Nanobody variants against a Xanthomonadaceae sensory transduction regulator

The target was a sensory transduction regulator from Xanthomonadaceae: MSPPRLACALLLAALPIHAHAAGKEPDPGVAPLLEQLGYRYEIDGDGDYKLIMAIEDDDRTQMVFVRSPVESYGRHRIREIWSPAYKADGGTFPAPVANRLLEASNDLKLGAWVKNGGYAMLVVKIDADAGAEALEQAITAAVTSADEMERELAGDLASDEF

The starting nanobody, numbered sequentially along the chain, was: EVQLVESGGGLVQPGGSLRLSCAASGTSSIGSHVIGWVRRAPGKGEELVAYIYPRFDFTWYADSVKGRFTISADISKNTAYLQMNSLRVEDTAVYYCARLKALSPDGPEYDYWGQGTLVTVSS

Structure prediction before any mutation:
Amino acid sequence: MSPPRLACALLLAALPIHAHAAGKEPDPGVAPLLEQLGYRYEIDGDGDYKLIMAIEDDDRTQMVFVRSPVESYGRHRIREIWSPAYKADGGTFPAPVANRLLEASNDLKLGAWVKNGGYAMLVVKIDADAGAEALEQAITAAVTSADEMERELAGDLASDEF
Amino acid sequence: EVQLVESGGGLVQPGGSLRLSCAASGTSSIGSHVIGWVRRAPGKGEELVAYIYPRFDFTWYADSVKGRFTISADISKNTAYLQMNSLRVEDTAVYYCARLKALSPDGPEYDYWGQGTLVTVSS
Repeated sequence: MSPPRLACALLLAALPIHAHAAGKEPDPGVAPLLEQLGYRYEIDGDGDYKLIMAIEDDDRTQMVFVRSPVESYGRHRIREIWSPAYKADGGTFPAPVANRLLEASNDLKLGAWVKNGGYAMLVVKIDADAGAEALEQAITAAVTSADEMERELAGDLASDEF
Repeated sequence: EVQLVESGGGLVQPGGSLRLSCAASGTSSIGSHVIGWVRRAPGKGEELVAYIYPRFDFTWYADSVKGRFTISADISKNTAYLQMNSLRVEDTAVYYCARLKALSPDGPEYDYWGQGTLVTVSS
């Protein structure tokens, strides 16, 4: 008589167990700001907002990421905006490149160059709760600075190649 | 002005493979741009299946082709490639090489297109 009652109990998982596949969730507060600014974006597999920006007068493009994670330091809540300018073969920057990136960071008004694995990323940090204007300025700084550095480093590498 | 010229299309059986090439010429290197492959099947809209930013080797694949297609580029030859493996009947389409100007929730925006190369997957 006892056996029948147990099996059916609780594990009728009538609930669809649709575990969140990505493990990383896009910050829903970012999309409305990007849309208000008229930016085009795609949400990537990490939950970040990826933009491909045209550099209109120069026939070039620049990729920029508005990160979904919000970093904290004390009372500061930080949104990061990333744009790449360099990728090192083998993951190590040549010394002239590394020194140039450090010097360039000293001249930047907004952002700094960061080595992330084999990539040099311009990283701009803003208040995570900032509105569309601050986000626009961060994106513009990231795009402009990364495009300029990418051209500078590509020119040097091209001239040295052969 | 930029020209994109595709090649490598053809007839292949399901499960087969093809490699598409996109040779770029003109005023700028593909290394500073995002190059994508877009396909159109009869009576259907366009689908961006993959793109690459060759200088950084950043790639992206649509779910419909992920794991089966591989995009790559050779900057020195100014050429992008799409390796298509495990082809299915539903992969039948004209494949276009295109240069992405922008991405948006409303869809990709392109500024240059190749002429297209037909891929037919059929027994």

Every structure and binding effect described here was computed, not measured.

The first variant combined Y53R in CDR2 with A102D in CDR3. Tyr53 had rested on target Met63 and hydrogen-bonded to Glu150, while Ala102 only grazed target Ile52. Introducing the pair gave a large improvement in predicted binding. Arg53 kept the packing, bonded to the target's Thr61 backbone and formed a salt bridge with Glu150, and Asp102 formed another with target Arg40. Charge pairing probably helped, though neither mutation could be credited alone. This variant became the template, the design on which further mutations were made.

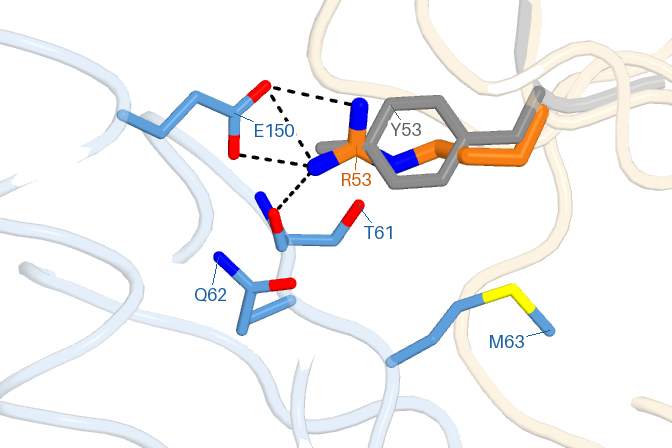
Y53R beside target Thr61, Met63 and Glu150, with the old side chain gray, the new one orange and target residues blue. Only one of the repeated predictions is pictured each time, with dashes for its possible hydrogen bonds; only those that persist from model to model count as bonds in the text.

L103H replaced a CDR3 leucine that lay against target Tyr41, Glu42, Lys50, Leu51 and Ile52 and paired its backbone with Tyr41. The modelled interface afterwards was plausibly much less stable. His103 lost the backbone bond and only brushed the target, suggesting that a polar ring suited this patch poorly.

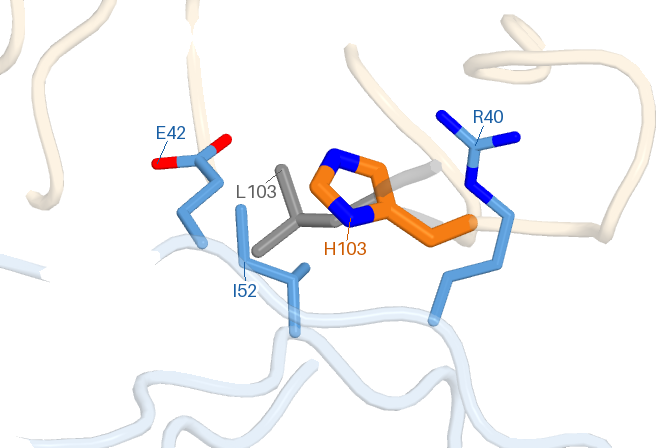
L103H near target Arg40, Glu42 and Ile52, with the old binder superposed on the new pose.

S32Q lengthened a CDR1 residue whose backbone bonded to target Thr61. All told, the variant was predicted to bind far more weakly than the template. Gln32 kept those bonds and added packing against target Arg60, while binder Leu103 lost touch with target Leu51. These small shifts did not explain so large a drop.

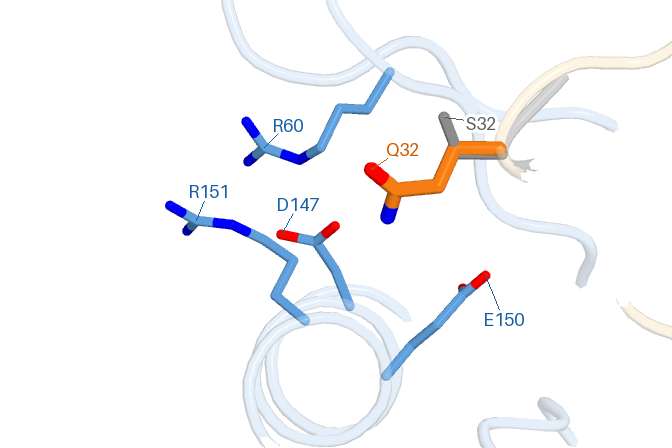
S32Q with target Arg60, Asp147, Glu150 and Arg151.

F58I and L103W altered two hydrophobic contacts: Phe58 in CDR2 lay on target Met63, Phe65, Pro84 and Tyr119, and Leu103 on the target's Tyr41 and Ile52 patch. One would have expected this variant to bind much more weakly than the template. No reliable bound structure emerged. Lost aromatic surface at 58 or excess bulk at 103 could have been responsible.

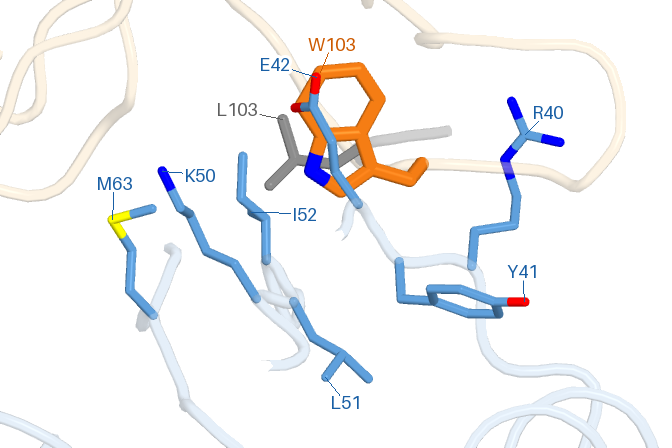
L103W superposed on the earlier pose, near target Tyr41, Glu42, Lys50 and Ile52.

Next, F58V shortened the same phenylalanine, and S104D put a charge on a serine that skimmed target Arg40 and Tyr41. In short, the prediction was much worse binding. The complex could not be modelled with confidence. Valine may have been too small to cover the hydrophobic patch, but the aspartate's share was unknown.

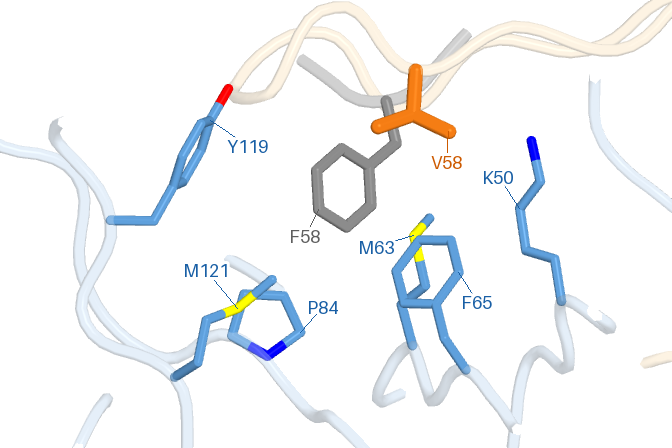
F58V among target Met63, Phe65, Pro84 and Tyr119.

L100I moved the branch point of a CDR3 side chain that scarcely reached target Ile52. Per the model, binding moved downward relative to the template. Ile100 was just as peripheral, but its neighbours shifted: binder Ser104 gained a bond to target Arg40, while Arg99, Leu103 and Gly107 of the same loop lost contacts. Branching nearer the backbone perhaps disturbed the loop's shape.

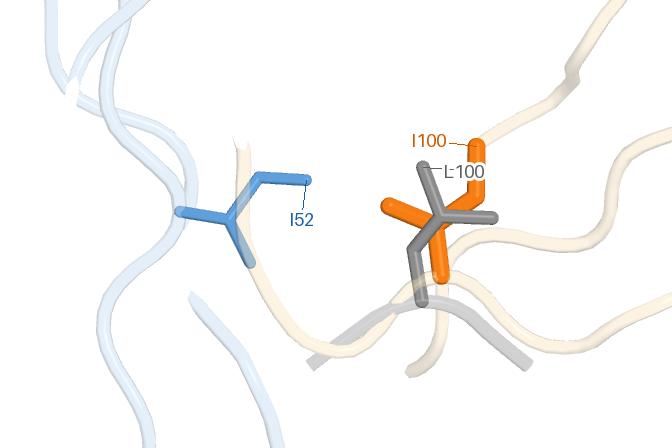
L100I next to target Ile52.

R53Y and F56Y came together in CDR2. Arg53 had touched target Thr61, Met63 and Glu150, and Phe56 had nestled against target Pro84, Ala85, Tyr86, Tyr119 and Glu150. Making both mutations brought an improvement in predicted binding. The restored Tyr53 gave up the salt bridge but kept the other contacts, while Tyr56 added hydrogen bonds to Glu150 and the Pro84 backbone. Its hydroxyl seemed to suit the polar groups bordering the ring. Binder Arg99 also regained a starting salt bridge with target Asp59. This became the template, with A102D retained.

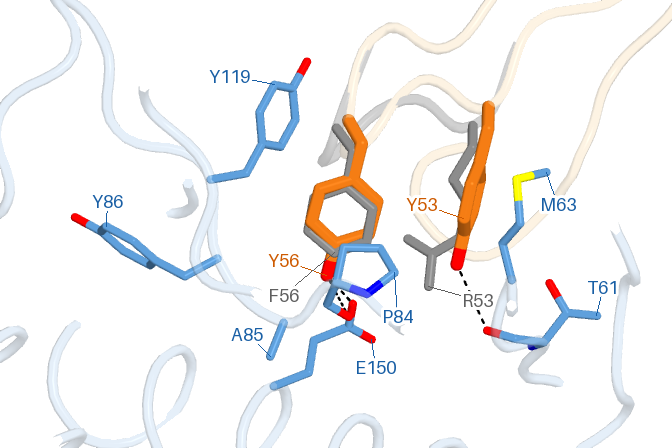
F56Y and R53Y with target Thr61, Met63, Pro84, Tyr119 and Glu150.

D102Y and L103Y replaced the aspartate paired with target Arg40 and the leucine seated against target Tyr41 and Ile52. The resulting interface was predicted to be far less stable. The binder's placement was uncertain, but the salt bridge was necessarily gone, and adjacent bulky rings may have been hard to accommodate.

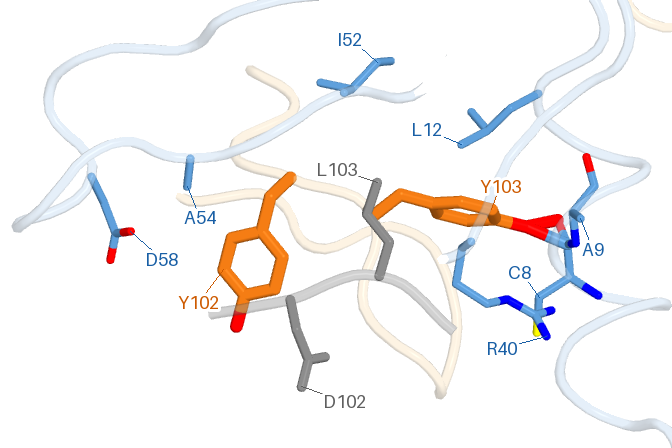
L103Y and D102Y with target residues including Arg40, Ile52, Ala54 and Asp58.

Y56Q removed the ring lying on target Pro84 through Tyr86, and K101L changed a lysine in marginal contact with target Ile52. Overall, the computed binding was much weaker. There was no trustworthy pose to inspect. Loss of aromatic packing was a reasonable suspect, although the lysine mutation was never tested alone.

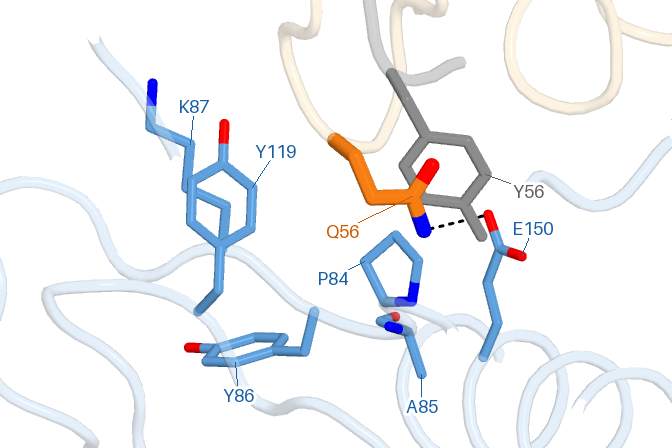
Y56Q beside target Pro84, Tyr86, Tyr119 and Glu150.

S32N changed the CDR1 serine held by its backbone to target Thr61. Compared with the template, this variant was expected to bind more tightly. Asn32 kept the backbone pairing and both packed against and hydrogen-bonded to target Arg60. Glutamine had made no such bond on the earlier template, so the shorter amide probably had the more suitable reach. S32N was carried forward, although binder Arg55 now lay near the like charge of target Arg60.

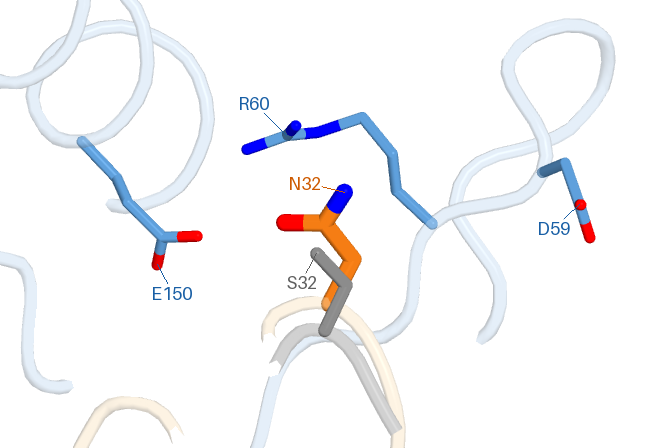
S32N with target Asp59, Arg60 and Glu150.

F58V and L103P took the ring off target Met63 and Phe65 and replaced the leucine bonded to the target's Tyr41 backbone. Put briefly, binding was predicted to be much worse. The model found no convincing arrangement. Proline lacks a backbone amide hydrogen and valine offers less surface than phenylalanine, so either could have contributed.

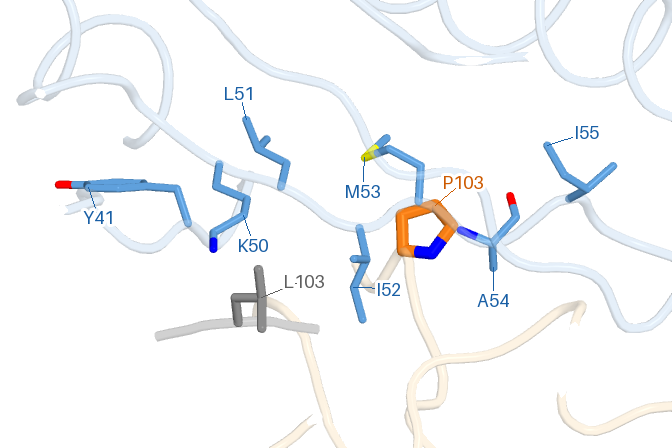
L103P superposed on the earlier pose, near target Tyr41, Lys50, Leu51 and Ile52.

L100F enlarged the leucine at the edge of target Ile52, while D102I made the partner of target Arg40 nonpolar. In the calculation, binding fell sharply from the template's level. The bound geometry was unresolved. Isoleucine could not supply the salt bridge, and the added ring might also have crowded CDR3.

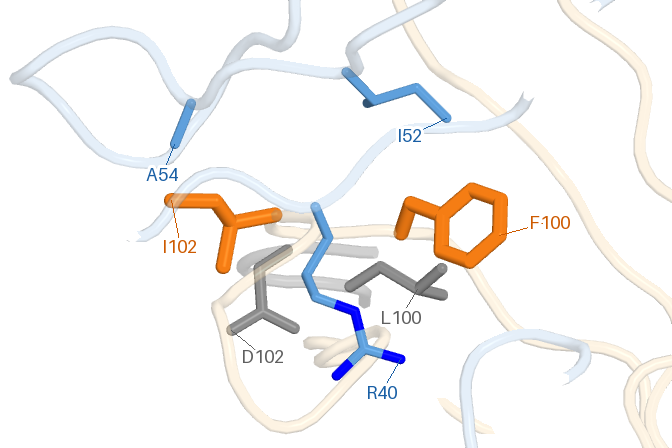
D102I and L100F near target Arg40, Ile52 and Ala54.

Y51H and R99N changed a tyrosine hydrogen-bonded to target Glu42 and Lys50 and the arginine paired with target Asp59. Together they produced a steep decline in predicted binding. His51 kept the hydrogen bonds but no longer packed against Glu42, and Asn99 made no lasting contact. Binder His33 also let go of target Arg60 and Thr61. The lost salt bridge and thinner packing were both plausible causes.

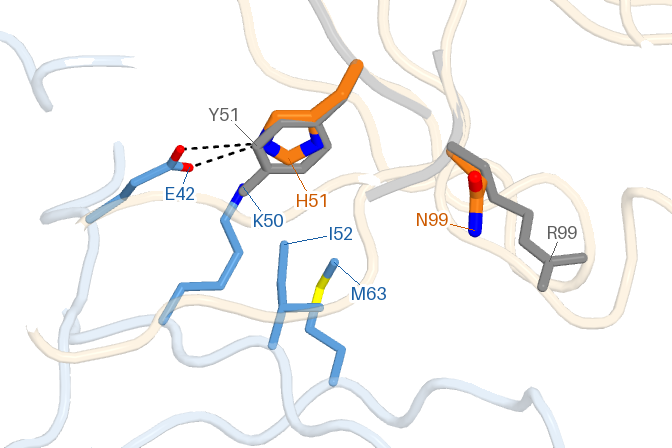
Y51H and R99N with target Glu42, Lys50, Ile52 and Met63, the old binder superposed on the new pose.

Y56F trimmed a tyrosine that, in this template, hydrogen-bonded to target Glu150 and the backbones of Pro84 and Ala85. The computed interface was plausibly less stable as a result. Phe56 preserved the ring packing and its backbone bond to target Tyr119 but lost the side-chain hydrogen bonds. This isolated the hydroxyl and supported its part in the earlier gain.

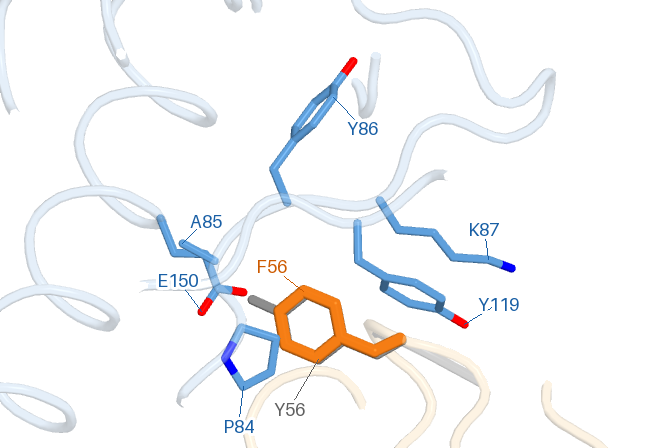
Y56F against target Pro84, Ala85, Tyr119 and Glu150.

H33D was paired with L100I. His33 in CDR1 had contacted target Asp59, Arg60 and Thr61, whereas Leu100 hardly met target Ile52. Taken as a whole, the variant was predicted to bind far more weakly. No dependable complex was obtained. A carboxylate beside target Asp59 may have been repelled, adding to the cost L100I had shown alone.

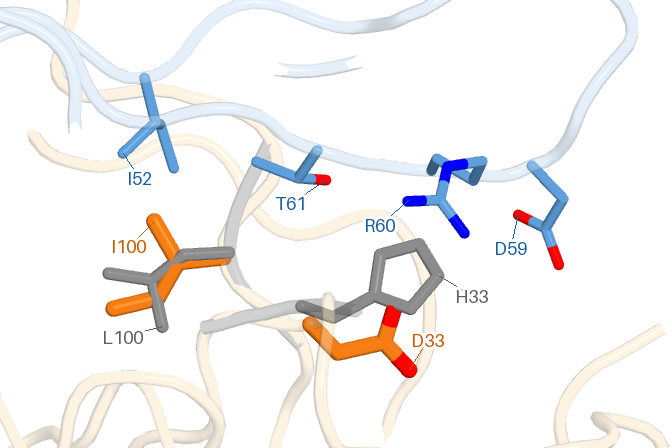
H33D and L100I superposed on the earlier pose, with target Ile52, Asp59, Arg60 and Thr61.

Y56F with D102G removed both the hydroxyl directed at target Glu150 and the carboxylate paired with target Arg40. One would have expected much looser binding than with the template. Phe56 stayed packed, but Gly102 was left almost out of contact. Since Y56F alone had cost less, Asp102 probably mattered in its own right, through its salt bridge or by keeping the loop less flexible than glycine did.

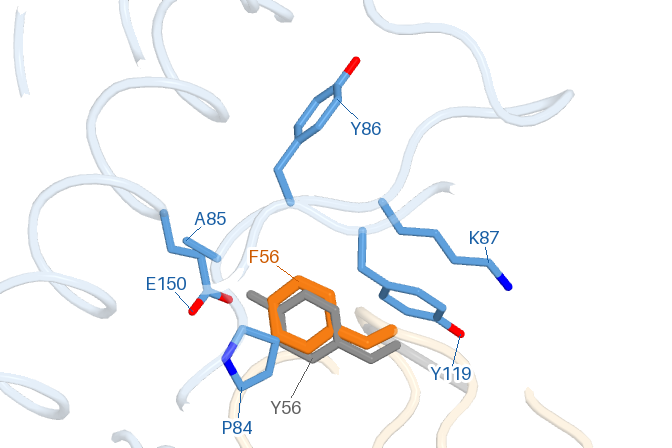
Y56F amid target Pro84, Tyr86, Lys87, Tyr119 and Glu150.

The best design overall carried S32N, F56Y and A102D, with position 53 back at tyrosine. Its interface was modelled with confidence, and it was predicted to bind far better than the start.

Its sequence was: EVQLVESGGGLVQPGGSLRLSCAASGTSSIGNHVIGWVRRAPGKGEELVAYIYPRYDFTWYADSVKGRFTISADISKNTAYLQMNSLRVEDTAVYYCARLKDLSPDGPEYDYWGQGTLVTVSS

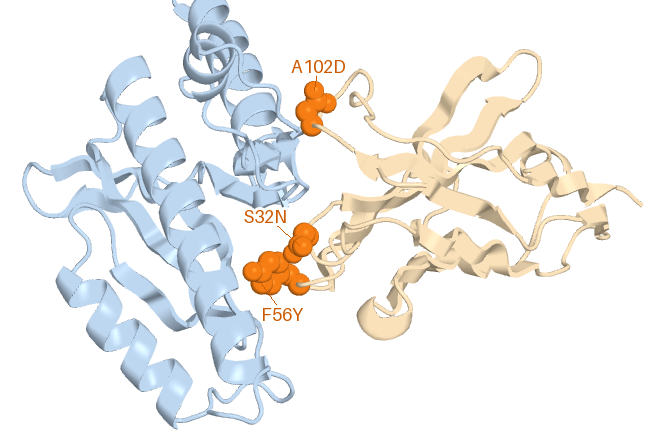
The final complex, with the target pale blue, the binder pale orange and side chains that differ from the start as orange spheres.

The predictions favored a binder with three packing anchors. Tyr56 covered target Pro84 through Tyr86 and Tyr119, its hydroxyl reaching the target backbone and Glu150. Phe58 lay over target Met63 and Phe65, though it was only ever mutated alongside another residue. Leu103 fitted against target Tyr41 and Ile52 with its backbone paired to Tyr41. Around these, the preferred side chains were polar and matched to their partners: aspartate at 102 for target Arg40, and a short amide at 32 for target Arg60. On less direct evidence, the predictions also favored keeping His33 and Arg99 by target Asp59, and Tyr51 by target Glu42 and Lys50. Either tyrosine or arginine at 53 could reach target Thr61 and Met63.

The predictions argued against histidine at binder position 103, glutamine at 32, isoleucine at 100 and loss of the hydroxyl at 56. They also disfavored every combination that shrank Phe58, put a large ring or proline at 103, or removed the charge at 99 or 102.